# Design review: an antibody Fv against a Collinsella HicA toxin

The target was a type II toxin-antitoxin system HicA family toxin from Collinsella.

Target sequence: MPLSYQELIEEIFAHGGTFVRHGRSHDQYASASGEPIWVPRHRGDAPKGLERKVFKQLRLGEQGLRRVK

Starting Fv (VH and VL, each numbered sequentially): VH: QVQLVESGGGVVQPGRSLRLSCAASGFTFRRYNMHWVRQAPGKGLEWVAVITRHRGYTYSVDSVKGRFTISRDNSKNTLFLQMNSLRAEDTAVYYCAKGIVSSTNRYGMAVWGQGTTVTVSS VL: QSVLTQPPSVSAAPGQKVTISCSGSSSNILVFGVSWYQQLPGTAPKLLIYDNNKRPSGIPDRFSGSKSGTSTTLGITGLQTGDEADYYCGTVDANTMITVFGGGTKLTVL

Structure prediction before any mutation:
């Protein structure tokens, strides 16, 4: 069930995130609340630790976002 | 033996609706992003919409937002495009395309149907 | 018009080599991989290259892809008259998560 790096980016956008800029080894996104989210530019599935970190960051301001059913 | 067969094209007046279908076979349909791409007569390819395998998220080109809706029925291996408020500039061959399973570009289009023609004219 | 820029046409003789360029930006080509498609006259497009330089099964190795900065290149060696077609690059734009195509390049084999 691991998400690919692209699918992790899909989750960022699904929760109101945006693309900010291309970095050297990471691309920068921002959450709906404007907090930076760094995603390494790698192939394949995202590591579990990164997935958990990004999901935690996306839940910042969760009371201001409706739960997706 | 992957096959994609589009249907539902036709000639319609501006402001009317059409629903396109794409019947898929030869692969596990639910595991792939699915796309609609169109090509106006004598013109290049224009991507229209995708529905993702992951949670069924949808993205579409701005020119069709609010008018076109991509959807899928995984139990019937069928992709749909509901086309409302059709305009003359929507006249095109509409292709269904199956995504690739790639590490960096799961939005690439590995297999294409032969297309169905939509003509919007008065 | 197109976020991805391709030359409108290229030509070469049978047996020769040709390259087709595709220029994009840091929000697309540098974030996501590029795919290349061949469209023979009167037919649906066919995938030639994905992830910048990978060939799907059944595509001969005389088709190749490379990337340098925000520019990518499709290379075709040993040109055949059957290669006469339109060629499109495509990728995803990170600002919108939509797929964008280049305007297409017509290859003429003289």
């Amino acid at each position: 069930m691991p998400l690919s790096y692209q699918e992790l980016i899909e989750e960022i956008f699904a929760h109101g995130g945006t693309f900010v800029r291309h970095g050297r080894s990471h691309d920068q996104y921002a959450s709906a609340s404007g907090e930076p989210i760094w995603v390494p530019r790698h192939r394949g599935d995202a590591p579990k630790g990164l997935e958990r970190k990004v999901f935690k960051q996306l839940r910042l301001g969760e009371q201001g976002l409706r739960r997706v059913k | 033996q992957v096959q994609l067969v589009e249907s539902g094209g036709g000639v319609v007046q501006p402001g009317r609706s059409l629903r396109l279908s794409c019947a898929a076979s030869g692969f596990t349909f639910r595991r792939y992003n699915m796309h609609w791409v169109r090509q106006a007569p004598g013109k290049g390819l224009e991507w229209v919409a995708v529905i993702t395998r992951h949670r069924g998220y949808t993205y579409s080109v701005d020119s069709v937002k609010g008018r076109f809706t991509i959807s899928r029925d995984n139990s019937k291996n069928t992709l749909f495009l509901q086309m409302n408020s059709l305009r003359a500039e929507d006249t095109a061959v509409y292709y269904c395309a199956k995504g690739i399973v790639s590490s960096t570009n799961r939005y690439g289009m590995a297999v294409w149907g032969q297309g169905t023609t939509v003509t919007v004219s008065s | 018009q197109s976020v991805l820029t391709q030359p409108p046409s290229v030509s070469a003789a049978p047996g020769q080599k040709v390259t087709i360029s595709c220029s994009g930006s840091s929000s697309n080509i540098l974030v996501f991989g590029v795919s290349w498609y061949q469209q023979l006259p009167g037919t649906a497009p066919k995938l030639l290259i994905y992830d910048n330089n990978k060939r799907p099964s059944g595509i001969p190795d005389r088709f190749s892809g490379s990337k340098s900065g925000t520019s990518t290149t499709l290379g075709i060696t040993g040109l055949q008259t059957g290669d006469e077609a339109d060629y499109y690059c495509g990728t995803v734009d990170a600002n919108t998560m939509i797929t964008v195509f280049g305007g297409g390049t017509k290859l003429t084999v003289l």

All structures and effects on binding described here were computed, and none was tested experimentally.

Round 1. Heavy-chain tyrosine 57 was changed to phenylalanine. The tyrosine lay against target Glu10, Glu11 and Ala14 and hydrogen-bonded to Glu11. With this substitution, the binder was expected to bind much less tightly, and the starting design remained the running best. The variant could not be placed reliably on the target, but only a hydroxyl had been removed, suggesting that its bond to Glu11 mattered.

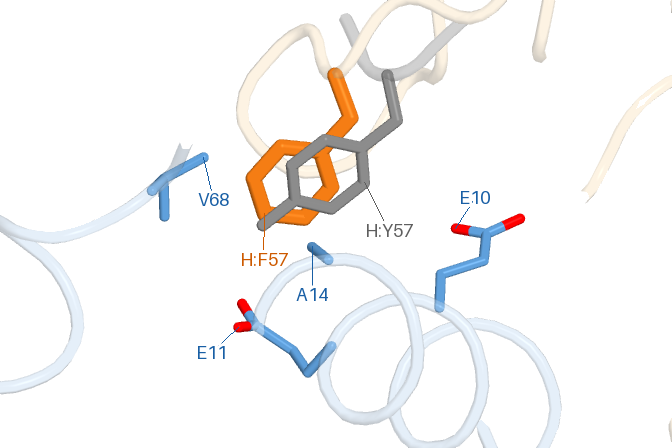
Heavy-chain tyrosine 57 (gray) to phenylalanine (orange), with target Glu10, Glu11 and Ala14 in blue. Each close-up shows one of several predicted models, with close polar atoms joined by dashes; the text goes by what most predictions agree on, which may be fewer bonds.

Round 2. Heavy-chain tyrosine 57, on that same stretch of target helix, was changed to threonine. Predicted binding was severely impaired, and the tyrosine stayed. The new contacts were uncertain; threonine has a hydroxyl, but was probably too short to reach target Glu11.

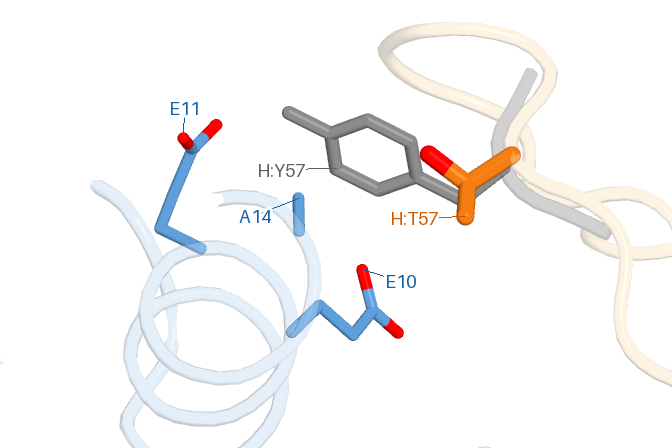
Heavy-chain tyrosine 57 to threonine, overlaid on the earlier pose beside target Glu10, Glu11 and Ala14.

Round 3. Light-chain leucine 30 was changed to aspartate. The leucine rested against target His22 and hydrogen-bonded to it through its own backbone. The binder bearing aspartate was predicted to engage the target less tightly than the running best did, and was dropped. No dependable structure emerged, though a small charged group plausibly made a poor replacement for nonpolar packing.

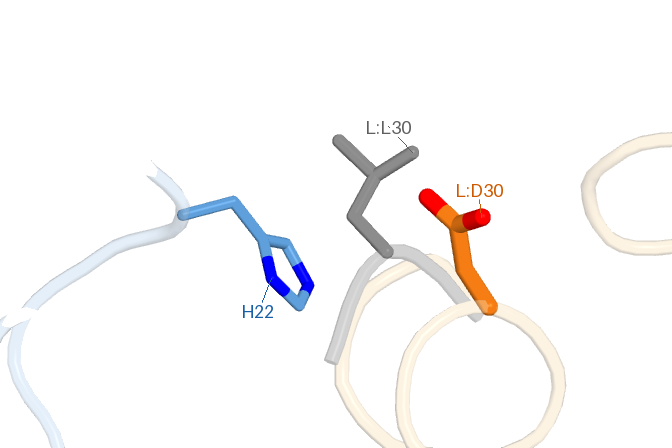
Light-chain leucine 30 to aspartate, beside target His22.

Round 4. Heavy-chain histidine 54, which contacted target Leu3, Glu7 and Glu11 and hydrogen-bonded to Glu11, was changed to leucine. For this variant, the modeled interface bound far worse, so histidine was retained. Its geometry was unresolved, but leucine's side chain could have offered no hydrogen bond to either carboxylate.

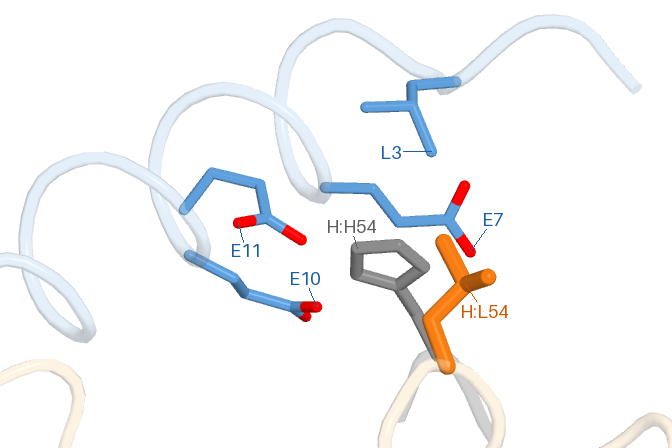
Heavy-chain histidine 54 to leucine, overlaid on the earlier pose beside target Leu3, Glu7 and Glu11.

Round 5. Light-chain leucine 30, the neighbor of target His22, was changed to histidine. The variant's computed binding fell far short of the running best, and it was set aside. The model gave no trustworthy contacts; a rigid polar ring may have fitted poorly where leucine had sat.

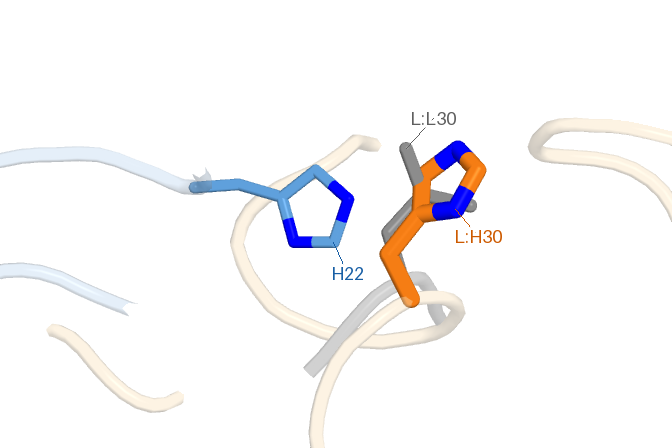
Light-chain leucine 30 to histidine, overlaid on the earlier pose beside target His22.

Round 6. Light-chain serine 27, which touched target Phe19, was changed to tyrosine. With tyrosine, the binder was expected to bind less tightly, and serine stayed. Crowding by the larger ring was possible, but no reliable structure supported an explanation.

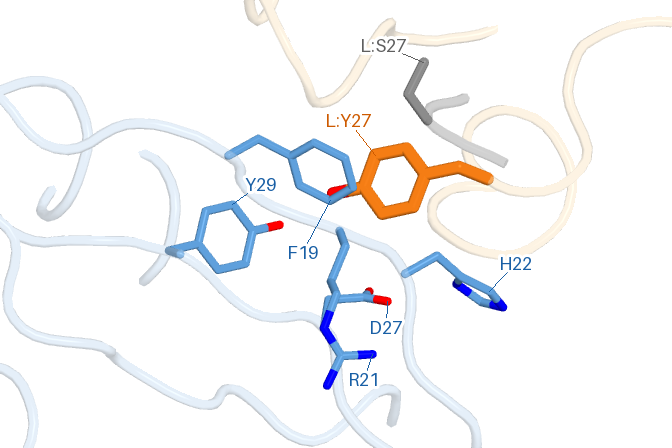
Light-chain serine 27 to tyrosine, overlaid on the earlier pose near target Phe19, Arg21 and His22.

Round 7. Light-chain leucine 30 was changed to glycine, removing the side chain that met target His22. Predicted binding was greatly impaired, and leucine was kept. The binder's placement was unclear. Lost packing and a more flexible loop could both have contributed.

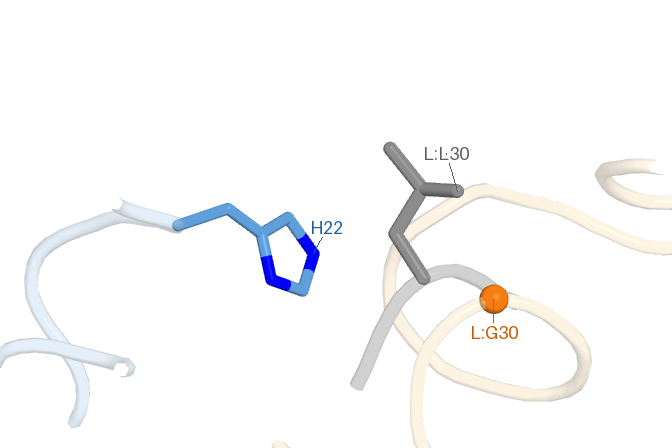
Light-chain leucine 30 to glycine, beside target His22.

Round 8. Heavy-chain asparagine 105, which only grazed target Gln6, was changed to threonine. The resulting binder was predicted to engage the target less tightly than the running best did, and was not kept. Thr105 gained a hydrogen bond to Gln6, so the contacts did not explain the decline.

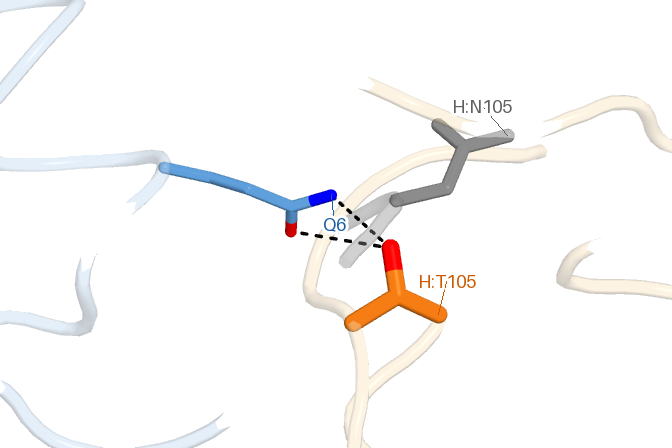
Heavy-chain asparagine 105 to threonine beside target Gln6, with the old binder overlaid on the new pose.

Round 9. Light-chain phenylalanine 32, seated against target Gln6 and Ile9, was changed to methionine. For this variant, the modeled interface bound far worse, and phenylalanine remained. No arrangement was predicted with confidence; a flexible chain probably could not reproduce the ring's flat packing surface.

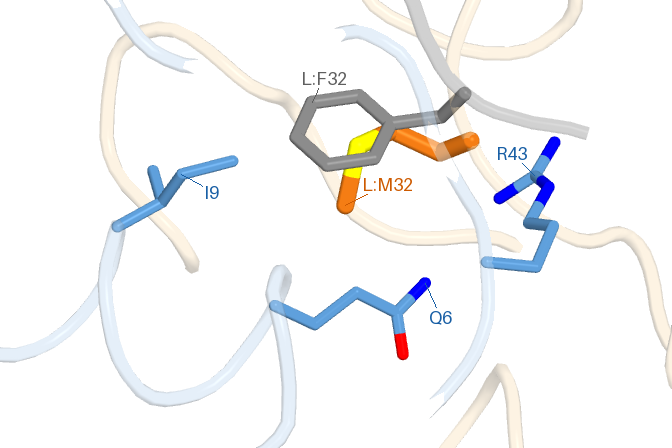
Light-chain phenylalanine 32 to methionine, with target Gln6, Ile9 and Arg43.

Round 10. Heavy-chain histidine 54, lying among target Leu3, Glu7 and Glu11, was changed to arginine. The variant's predicted binding underperformed the running best, which stood. Arg54 still touched Leu3 and hydrogen-bonded to the target Met1 backbone, while light-chain Met97 gained contact with target Glu10. Despite its positive charge, arginine lost both of histidine's glutamate contacts, perhaps because it was too long.

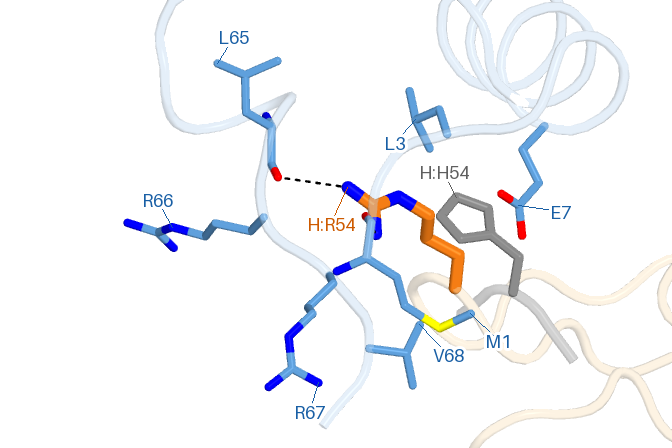
Heavy-chain histidine 54 to arginine, with target Met1, Leu3 and Glu7.

Round 11. Heavy-chain arginine 55, which formed a salt bridge with target Glu11, was changed to lysine. Computed binding was impaired, so arginine stayed. Lysine's contacts could not be established. Since charge was conserved, arginine's reach or forked hydrogen-bonding group likely mattered.

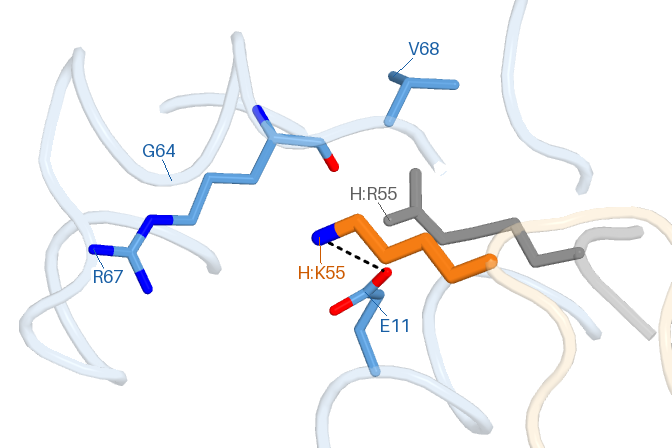
Heavy-chain arginine 55 to lysine, with target Glu11, Arg67 and Val68.

Round 12. Heavy-chain threonine 52, which leaned on target Glu10, was changed to arginine. The binder bearing arginine was predicted to engage the target far less tightly than the running best did, and was discarded. The complex was poorly defined, but excess bulk may have outweighed any attraction to the glutamate.

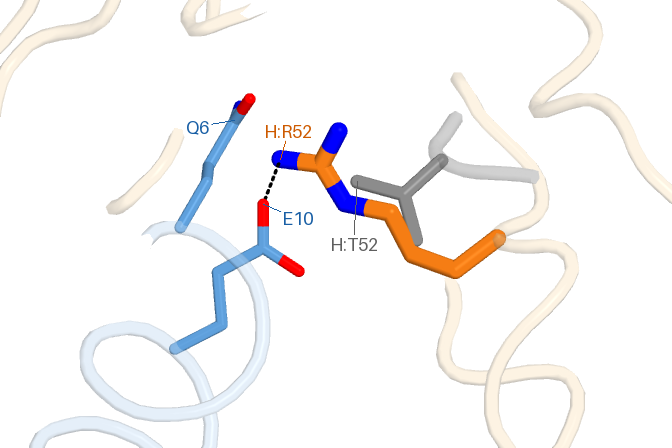
Heavy-chain threonine 52 to arginine, with target Gln6 and Glu10.

Round 13. Heavy-chain tyrosine 57, spanning target Glu10, Glu11 and Ala14, was changed to lysine. The variant's computed binding trailed the running best by a wide margin, and tyrosine again stayed. No credible pose resulted. Together with phenylalanine and threonine, this suggested that the site needed both ring and hydroxyl, and that positive charge could not replace them.

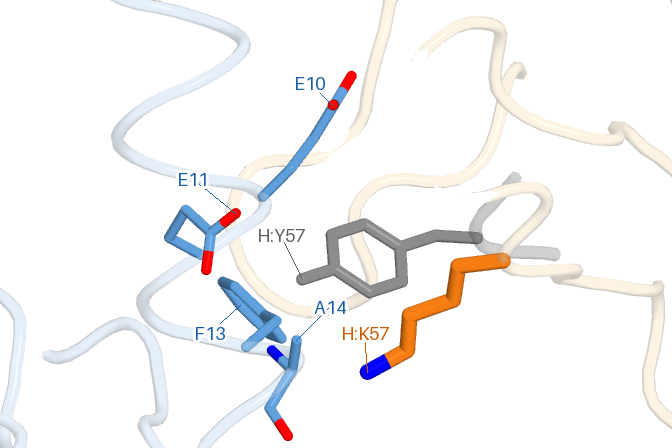
Heavy-chain tyrosine 57 to lysine, overlaid on the earlier pose beside target Glu10, Glu11 and Ala14.

Round 14. Light-chain asparagine 95, in marginal contact with target Phe13 and Phe19, was changed to tyrosine. With this substitution, the binder was expected to bind more tightly, and it became the running best. Tyr95 settled against Phe19, probably covering an aromatic surface that the small polar asparagine had left underused.

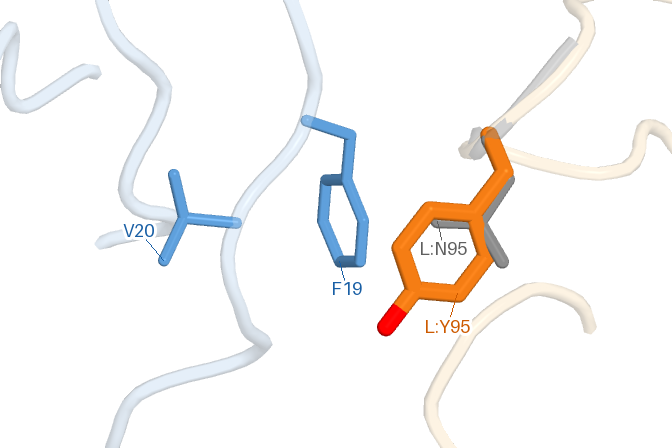
Light-chain asparagine 95 to tyrosine, with target Phe19 and Val20.

Round 15. Heavy-chain arginine 106 was changed to tyrosine. Its backbone hydrogen-bonded to target Gln6; its original salt bridge to target Glu7 was already absent from the running best. Predicted binding was improved, and the design carrying both new tyrosines became the running best. Tyr106 lay against target Arg43, without the Gln6 bond. A neutral ring plausibly suited that positively charged neighbor better than another arginine did.

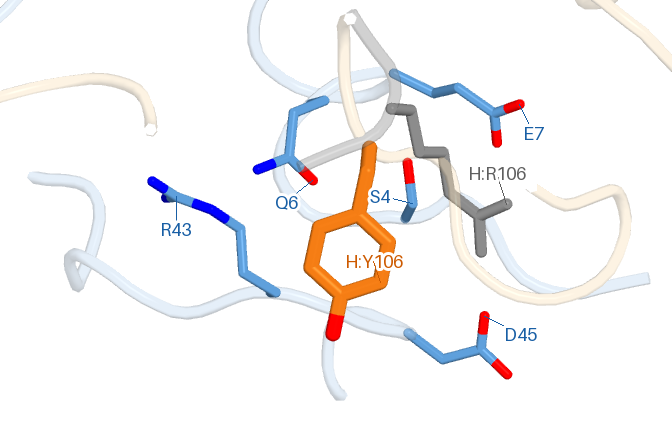
Heavy-chain arginine 106 to tyrosine, with target Gln6, Glu7 and Arg43.

Round 16. Light-chain phenylalanine 32, still against target Gln6 and Ile9, was changed to tyrosine. For this variant, the modeled interface bound far worse, and the substitution was dropped. Tyr32 merely brushed target Ile9 and Tyr29, and heavy-chain Tyr107 lost its hydrogen bond to target Glu10. The added hydroxyl apparently did not fit and disturbed the surrounding contacts.

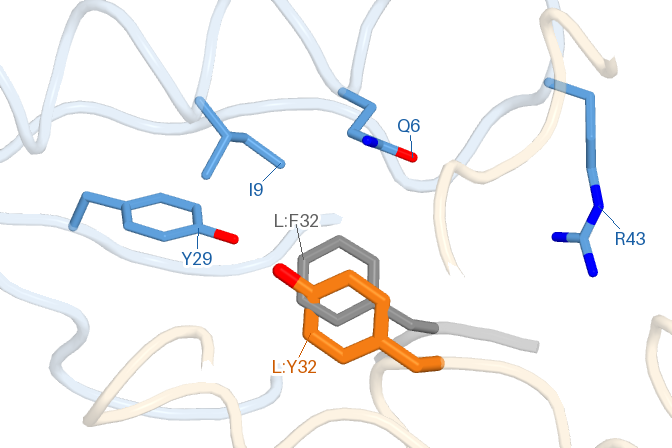
Light-chain phenylalanine 32 to tyrosine, with target Gln6, Ile9 and Tyr29.

Round 17. Heavy-chain histidine 54, which touched target Leu3 and Glu7 and hydrogen-bonded to Glu11, was changed to glutamine. This binder was predicted to engage the target far less tightly than the running best did, and was not adopted. Gln54 contacted target Met1 and Glu7, hydrogen-bonded to Glu7 and the backbones of Met1 and Pro2, and made a backbone-to-backbone bond with target Val68. However, it lost Glu11, and heavy-chain Thr52 and Tyr57 lost their packing against target Glu10. The new bonds seemingly could not compensate for that disruption along the helix.

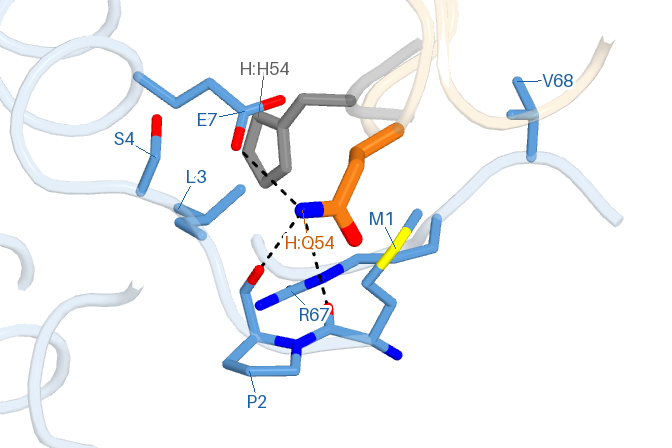
Heavy-chain histidine 54 to glutamine near target Met1, Pro2, Glu7 and Val68, with the old binder overlaid on the new pose.

The best design overall combined light-chain asparagine 95 to tyrosine with heavy-chain arginine 106 to tyrosine. It was predicted to bind far better than the starting design, with moderate confidence in its modeled interface.

Final sequence: VH: QVQLVESGGGVVQPGRSLRLSCAASGFTFRRYNMHWVRQAPGKGLEWVAVITRHRGYTYSVDSVKGRFTISRDNSKNTLFLQMNSLRAEDTAVYYCAKGIVSSTNYYGMAVWGQGTTVTVSS VL: QSVLTQPPSVSAAPGQKVTISCSGSSSNILVFGVSWYQQLPGTAPKLLIYDNNKRPSGIPDRFSGSKSGTSTTLGITGLQTGDEADYYCGTVDAYTMITVFGGGTKLTVL

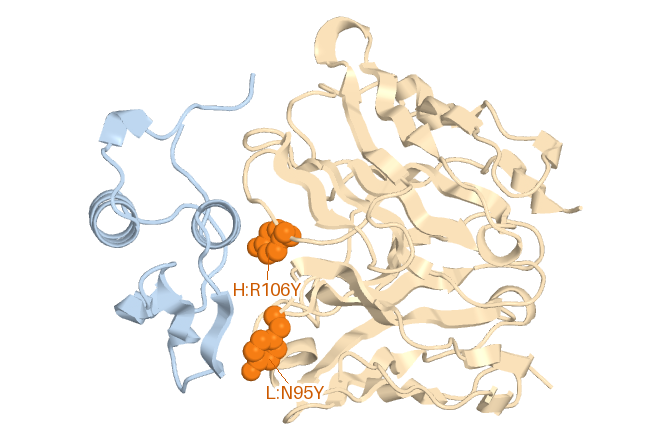
The final complex, with the target pale blue, the binder pale orange and the substituted side chains as orange spheres.

Along the target's acidic helix, the predictions favored precisely placed hydrogen-bond donors: heavy-chain His54, Arg55 and Tyr57 around target Glu11, with compact Thr52 beside target Glu10. Heavy-chain Arg53 and Tyr107 bonded to target Glu7 and Glu10 respectively, although neither was varied.

Elsewhere they favored nonpolar and aromatic packing: light-chain Phe32 against target Gln6 and Ile9, Leu30 against target His22, and Tyr95 against target Phe19. In the final model, Tyr95 also hydrogen-bonded to the target Val20 backbone. Target Arg43 was suited by an aromatic ring at heavy-chain position 106, alongside a salt bridge from light-chain Asp51.

The predictions argued against introducing arginine or lysine simply because the helix was acidic, replacing light-chain Leu30 with polar or tiny residues, altering the light-chain Phe32 ring, and trading the bonds to target Glu11 for new ones at the target's termini.